The starting design was a 113-residue nanobody modelled against a WbqC family protein from a Flavobacteriales bacterium. It sat on a patch of helices and loops, using all three CDRs and part of its framework. All structures and mutation effects here were computed, and none came from experiment.

Target sequence: MNSIVATLPYGGSITLWAYMVQATHVILEKHDHYQKQTQRNRLYIHGANGKLLLSIPVKHLGKEGHQHYKDVQIDNSFSWQGQHWKSLEAAYRSSPYFEFYEDEIEFIFQKRFTNLYAFNNTFFKIIQGLLGVSFELSFTQSYDKEVGHHDIRPQQEVKSNPTVAEVSYTQVFADKHGFIPNLSVLDLLFNKGPESLYLLRNCSLSK

Starting nanobody, numbered sequentially along the chain: QVQLQESGGGLVQAGGSLRLSCAASGNIPRFNLMGWYRQAPGKEREFVAAILNSGKAAYADSVKGRFTISRDNAKNTVYLQMNSLKPEDTAVYYCASEGFLYWGQGTQVTVSS

Modelled complex:
Amino acid sequence: MNSIVATLPYGGSITLWAYMVQATHVILEKHDHYQKQTQRNRLYIHGANGKLLLSIPVKHLGKEGHQHYKDVQIDNSFSWQGQHWKSLEAAYRSSPYFEFYEDEIEFIFQKRFTNLYAFNNTFFKIIQGLLGVSFELSFTQSYDKEVGHHDIRPQQEVKSNPTVAEVSYTQVFADKHGFIPNLSVLDLLFNKGPESLYLLRNCSLSK
Amino acid sequence: QVQLQESGGGLVQAGGSLRLSCAASGNIPRFNLMGWYRQAPGKEREFVAAILNSGKAAYADSVKGRFTISRDNAKNTVYLQMNSLKPEDTAVYYCASEGFLYWGQGTQVTVSS
């Protein structure tokens, strides 16, 4: 049995999804503290002007309050869902599979969420369904710094130096900006479609 | 456990038609993505067509306009209507769910010139 422990991301990078689809059991961390500037609220896409960051705005409690990731509230005073969808549309409508996935992905950006973890968990399940991958999925019951499984969480932290999955495919704007590795798995889905899972399963994750 | 059973293959003359069926049974989650893949002798398995629960479909360029994928979600069945068949379409056709994870046993399609 190949089990991994990972932080629940906003969408998730190609590298993270490569780890997950190569595992038999994925354990998502649910008792960690929120850390800003991490994959918890950030993802990267390949826009017309190069690498583009999409960041979910969150409400902060300041130093007086502890923020467990599961308790973080989205700051919906920003029109972030509409803006993120417009950015995805601008980046990927000309890709081979945007129209194939469009309705399923647009759904998450039209539904109102107040809790970040709940949004990310729903998006995770949508992406899992679009990839067509089935693995055993569970959640941690407490935070443990040391786990008895392959621990991906350190690679998802600020100032990490992560392994990058070696996946080769054509990107919409590669003629202008070259290939940009380890973007959101959405970049792979929109460009490779139903073949995305095969590519993730067969890529190298060596350090 | 999921079981995929293909049917409808056979021998057909160029220009003819076949309709493949794939019935899914067992402990079936709602498969959002289902598809057809094929493997010709001495070649790697290649994508043919895929369909989502919504009915949205995608096709390989080599079959676009000639093949139509559809699904009946109530019966957990996916179909591939293959028209204007060419000798190059000769292959074992596999129904698949979850991308390439669950495969049926395959059904032989042979297109004679």
């Amino acid at each position: 049995m190949n089990s991994i422990v990972a932080t629940l991301p906003y969408g998730g990078s190609i590298t993270l999804w490569a780890y997950m689809v190569q595992a038999t059991h994925v354990i998502l961390e649910k008792h960690d503290h929120y850390q800003k500037q991490t994959q918890r609220n950030r993802l990267y896409i390949h826009g017309a002007n190069g690498k583009l960051l999409l960041s979910i705005p969150v409400k902060h409690l300041g130093k007086e309050g502890h923020q467990h990731y599961k308790d973080v509230q989205i700051d919906n005073s920003f029109s972030w869902q509409g803006q993120h969808w417009k950015s995805l549309e601008a980046a990927y409508r000309s890709s081979p599979y945007f129209e194939f996935y469009e309705d399923e992905i647009e759904f998450i950006f039209q539904k109102r969420f107040t809790n970040l973890y709940a949004f990310n968990n729903t998006f995770f399940k949508i992406i899992q369904g679009l990839l067509g991958v089935s693995f055993e999925l569970s959640f941690t019951q407490s935070y443990d710094k040391e786990v008895g499984h392959h621990d991906i969480r350190p690679q998802q932290e600020v100032k990490s130096n992560p392994t990058v999955a070696e996946v080769s495919y054509t990107q919409v704007f590669a003629d202008k900006h070259g290939f940009i590795p380890n973007l959101s798995v959405l970049d792979l889905l929109f460009n490779k479609g139903p073949e995305s899972l095969y590519l993730l399963r067969n890529c190298s994750l060596s350090k | 456990q999921v079981q995929l059973q293909e049917s409808g293959g056979g021998l057909v003359q160029a220009g003819g038609s076949l309709r493949l069926s794939c019935a899914a049974s067992g402990n079936i989650p709602r498969f959002n993505l289902m598809g057809w893949y094929r493997q010709a002798p001495g070649k790697e398995r290649e994508f043919v067509a895929a369909i989502l629960n919504s009915g949205k479909a995608a096709y390989a360029d080599s079959v676009k306009g000639r093949f139509t994928i559809s699904r009946d979600n109530a019966k957990n069945t996916v179909y591939l209507q293959m028209n204007s068949l060419k000798p190059e379409d000769t292959a074992v056709y596999y129904c698949a769910s979850e991308g390439f994870l669950y495969w049926g046993q395959g059904t032989q399609v042979t297109v004679s010139s």

The nanobody's Leu33, Leu52, Lys56 and Ala58 gathered around target Phe100, while its Phe47 and Ala50 rested on target Pro194. Its Asn32 touched target Gly129, and in CDR3, Glu98 hydrogen-bonded to target Ser134 and Leu101 lay against target Arg201. Each mutant was made from, and compared with, the best design so far, called the reference.

With lysine 56 to tyrosine in CDR2, predicted recognition of the target deteriorated sharply. The lysine had lain along target Phe100, hydrogen-bonded to the backbone of Glu99 and formed a salt bridge with Asp103. The mutant could not be placed reliably, perhaps because a neutral ring suits this acidic edge poorly.

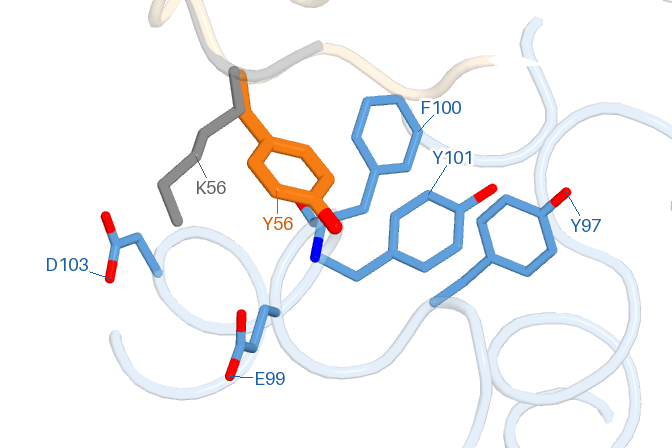
Lysine 56 to tyrosine near target Glu99, Phe100 and Asp103, with the old side chain gray, the new one orange and the target blue. Here and below, any dashes link polar atoms that lie close in one sampled model; the text follows the consensus of the predictions, so the two can differ.

Arginine 30 to serine in CDR1 stabilized the modelled complex, and this mutant became the reference. Neither side chain touched the target consistently, so the contacts did not explain the gain.

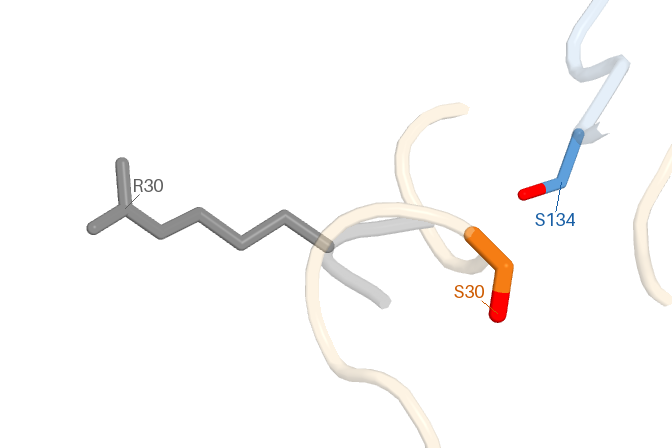
Arginine 30 to serine, with target Ser134.

According to the prediction, the leucine 52 to aspartate mutant bound far worse than the reference. This CDR2 leucine had nestled against target Phe100 and Leu130. No dependable binding mode emerged, probably because burying a charge among nonpolar side chains is costly.

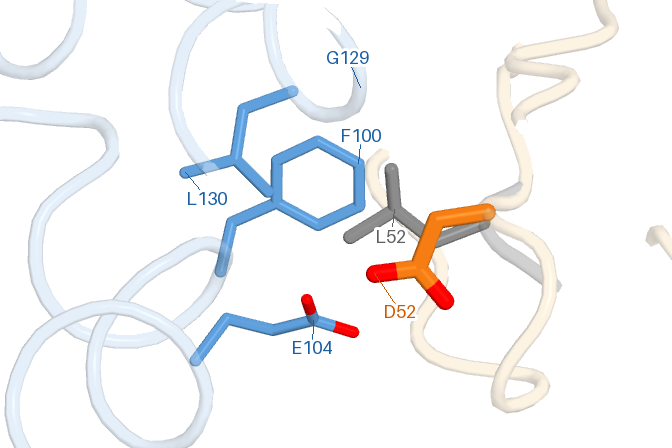
Leucine 52 to aspartate near target Phe100 and Leu130.

For alanine 58 to glycine, phenylalanine 100 to tryptophan and leucine 101 to phenylalanine together, predicted affinity fell steeply. The alanine had touched target Tyr97 and Phe100, and the two CDR3 residues had met target Tyr198 and Arg201, respectively. The mutant's position was uncertain, and the loss of a methyl group could not be separated from the added CDR3 bulk.

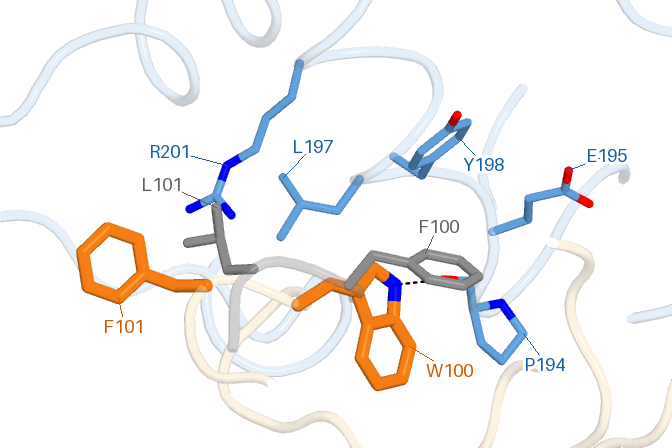
Phenylalanine 100 to tryptophan and leucine 101 to phenylalanine near target Tyr198 and Arg201.

Under alanine 57 to aspartate, glutamate 98 to glutamine and glycine 99 to aspartate, the computed interface became weaker. Position 57 still only grazed target Phe100. Glu98 had lain along target Gly132, Val133 and Ser134, hydrogen-bonding to the serine's backbone, whereas Gln98 kept only Gly132. Asp99 gained a main-chain hydrogen bond with target Gly132, which apparently did not compensate, though no single mutation could be blamed.

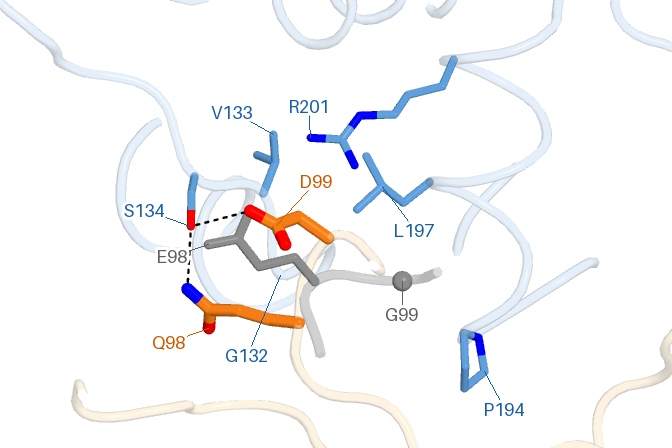
Glutamate 98 to glutamine and glycine 99 to aspartate near target Gly132, Val133 and Ser134.

When leucine 52 was changed to lysine, predicted recognition deteriorated badly. The leucine's fit against target Phe100 and Leu130 gave way to a model with no settled placement. Both charges had now fared poorly here, suggesting that the site wanted a hydrophobic side chain.

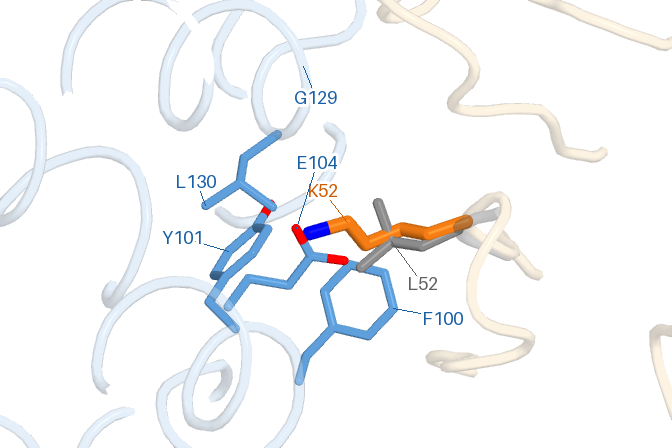
Leucine 52 to lysine near target Phe100 and Leu130.

Phenylalanine 100 to valine in CDR3 left the stability of the modelled complex about unchanged, and the reference was kept. The ring had rested on target Tyr198, while valine merely brushed Ser134. That aromatic contact therefore seemed to contribute little.

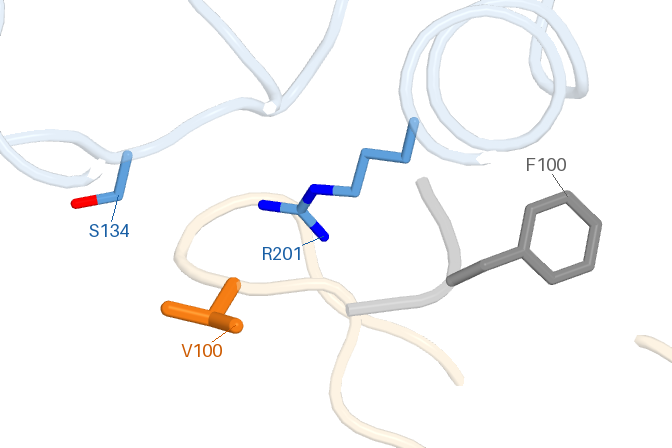
Phenylalanine 100 to valine, with target Ser134 and Arg201.

The mutant combining alanine 50 to tyrosine, lysine 56 to arginine and leucine 101 to lysine was predicted to bind far worse, and had no trustworthy placement. Tyrosine added bulk where alanine met target Pro194, and the new lysine put a positive charge where leucine met target Arg201. Either could have hurt, so the conservative swap at 56, beside target Asp103, could not be judged alone.

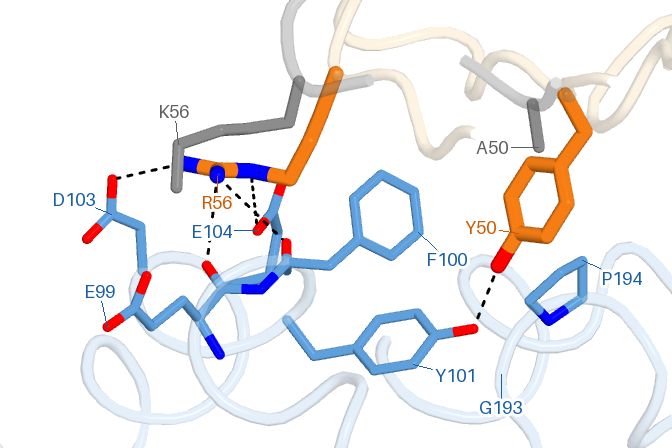
Lysine 56 to arginine and alanine 50 to tyrosine near target Asp103 and Pro194.

For glutamate 98 to lysine, predicted affinity was diminished. The nanobody bound in a different orientation, trading the glutamate's contacts along target Gly132 to Ser134 for packing on Leu130 and a hydrogen bond to its backbone. A positive charge may have been unwelcome in the original spot, near target Arg201.

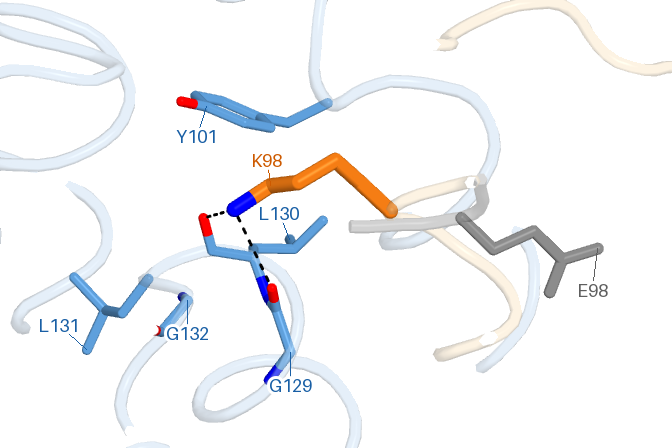
Glutamate 98 to lysine near target Leu130 and Gly132.

Under alanine 50 to arginine in CDR2, the computed interface became much weaker. Alanine had sat against target Pro194, and the mutant found no convincing fit. As with the tyrosine tried there, a large side chain probably lacked room.

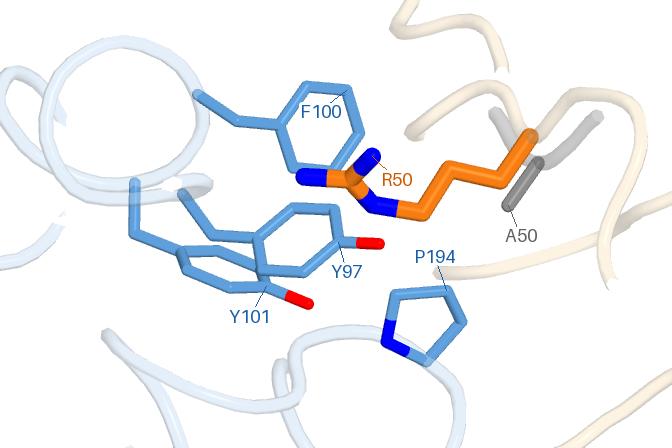
Alanine 50 to arginine near target Phe100 and Pro194.

With leucine 33 to histidine, lysine 56 to isoleucine and glutamate 98 to tyrosine, predicted recognition dropped severely. The mutations made the residue touching target Phe100 and Pro194 more polar, removed the charge paired with target Asp103, and replaced the partner of target Ser134 with a ring. The resulting model was too uncertain to apportion the damage.

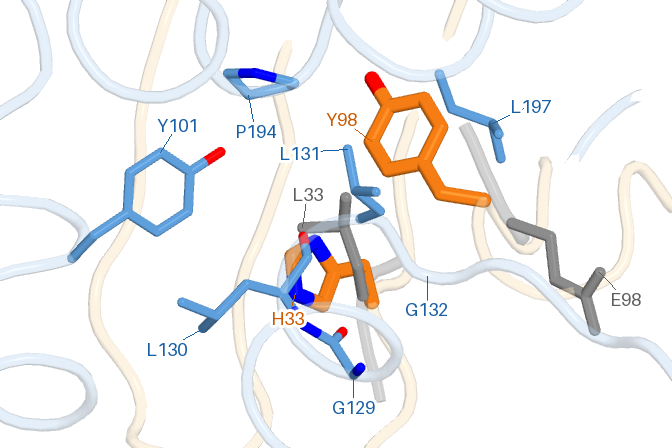
Glutamate 98 to tyrosine and leucine 33 to histidine near target Gly132 and Pro194.

Serine 54 to glutamate in CDR2 greatly destabilized the modelled complex. Serine had only skimmed target Glu104, but glutamate brought a negative charge close to target Asp103, and the nanobody shifted. Repulsion was the likely cause, showing how a peripheral position can still matter.

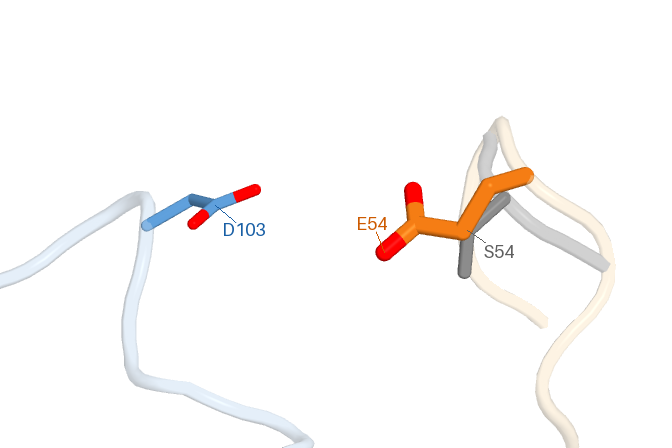
Serine 54 to glutamate near target Asp103.

The asparagine 32 to glutamate mutant, in CDR1, was predicted to bind worse than the reference. It still touched target Gly129 but lost the hydrogen bond to that residue's backbone, since a carboxylate lacks asparagine's donor group. Its charge also lay near target Glu104, which probably added to the cost.

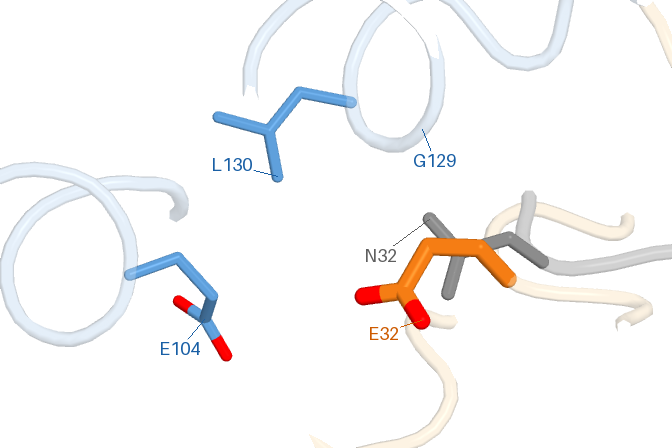
Asparagine 32 to glutamate near target Glu104 and Gly129.

For asparagine 32 to aspartate, leucine 52 to asparagine and phenylalanine 100 to isoleucine, predicted affinity was greatly reduced, and the model gave no clear binding mode. Valine had been tolerated at 100, so losing the ring against target Tyr198 seemed the least likely cause. Suspicion fell on the acid beside target Gly129 and the polar residue facing target Phe100 and Leu130.

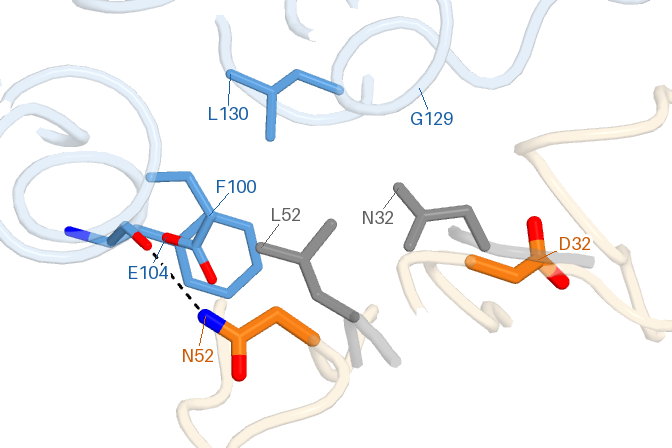
Leucine 52 to asparagine and asparagine 32 to aspartate near target Phe100, Glu104 and Gly129.

Under proline 29 to phenylalanine, alanine 57 to glycine and glutamate 98 to aspartate, the computed interface became stronger, and all three were carried forward. Position 29 had no consistent contact before or after, and 57 still only grazed target Phe100. The shorter acid at 98 exchanged contacts along target Gly132 to Ser134 for a salt bridge to Arg201 and a hydrogen bond from its own backbone to that arginine. This was a plausible source of the gain, but it was not tested alone.

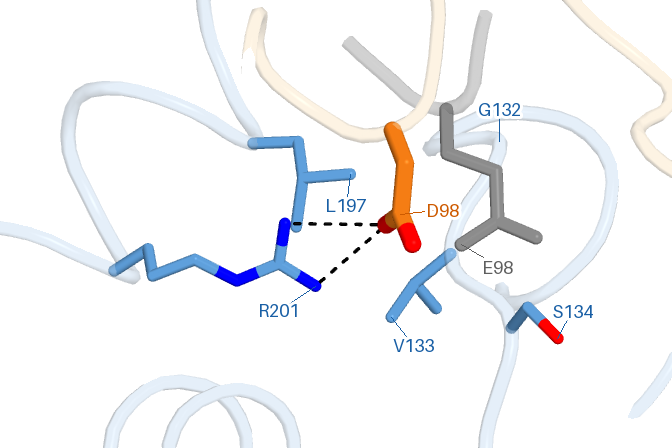
Glutamate 98 to aspartate near target Ser134 and Arg201.

With phenylalanine 100 to arginine, predicted recognition improved greatly, giving a new reference. Arginine kept the contact with target Tyr198 and added a salt bridge to Glu195. Elsewhere, framework Tyr37 now touched and hydrogen-bonded to target Glu195, and nanobody Leu52 reached target Tyr101. Since valine had made little difference at 100, the benefit probably came from the charge pair and the closer fit around it.

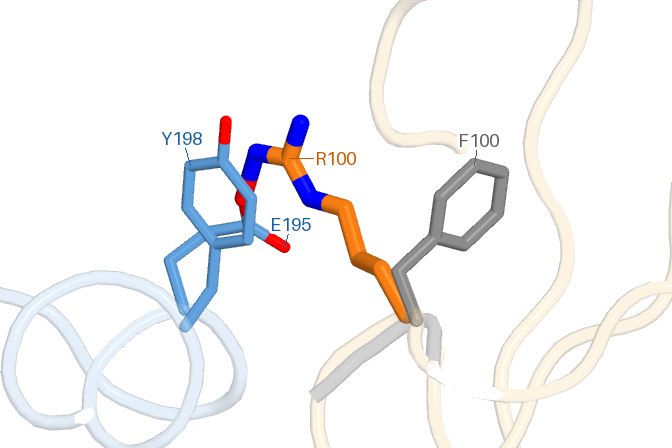
Phenylalanine 100 to arginine beside target Glu195 and Tyr198.

Phenylalanine 29 to serine, aspartate 98 to glycine and arginine 100 to methionine together strongly destabilized the modelled complex. In the reference, Phe29 now leaned on target Ser134, and Asp98 hydrogen-bonded to Ser134 and Arg201. The mutant lost these contacts. Methionine still lay on target Tyr198 but could not form the Glu195 salt bridge, and the contacts recently gained by nanobody Tyr37 and Leu52 vanished. A hydrogen bond from Asn32 to target Glu104 and a salt bridge from Lys56 to target Asp103 appeared, evidently without making up for the combined losses.

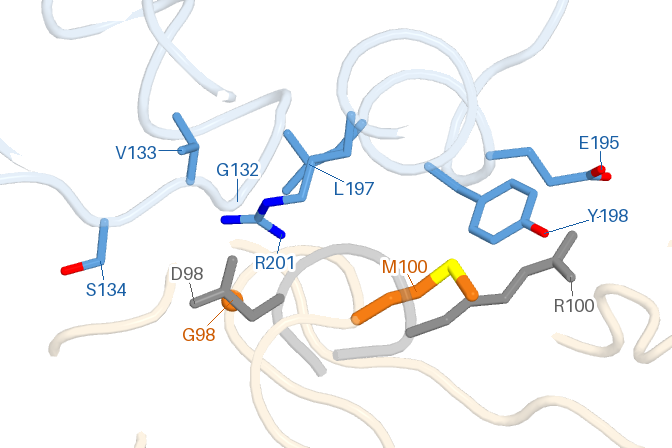
Aspartate 98 to glycine and arginine 100 to methionine near target Ser134, Glu195 and Arg201.

The best design overall carried Phe29, Ser30, Gly57, Asp98 and Arg100. It had a confidently modelled interface and was predicted to bind far better than the starting nanobody.

Final sequence: QVQLQESGGGLVQAGGSLRLSCAASGNIFSFNLMGWYRQAPGKEREFVAAILNSGKGAYADSVKGRFTISRDNAKNTVYLQMNSLKPEDTAVYYCASDGRLYWGQGTQVTVSS

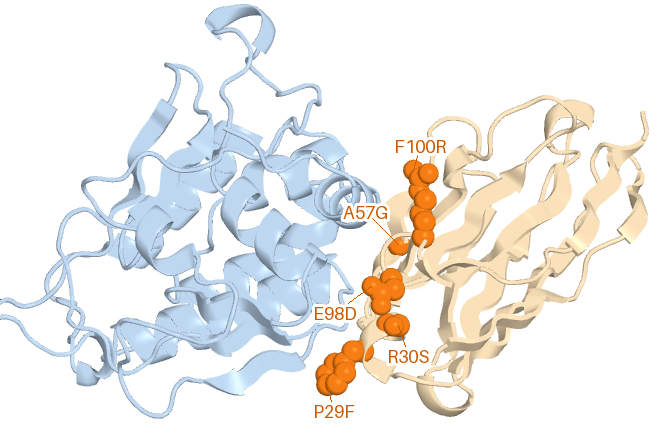
The final complex, with the target pale blue, the nanobody pale orange and the side chains that differ from the start as orange spheres.

For this target, the predictions favored nonpolar cover over its Phe100, Leu130 and Pro194, supplied by nanobody Leu33, Phe47, Leu52 and small residues at 50 and 58. Around that core they favored arginine at 100 to pair with target Glu195, supported by Tyr37, and lysine at 56 by target Glu99 and Phe100. Less certainly, they favored aspartate at 98 between target Ser134 and Arg201. Neutral polar residues suited 32 and 54, where acids came too close to target Glu104 and Asp103. The predictions also argued against either charge at 52, bulk at 50, tyrosine at 56 and lysine at 98.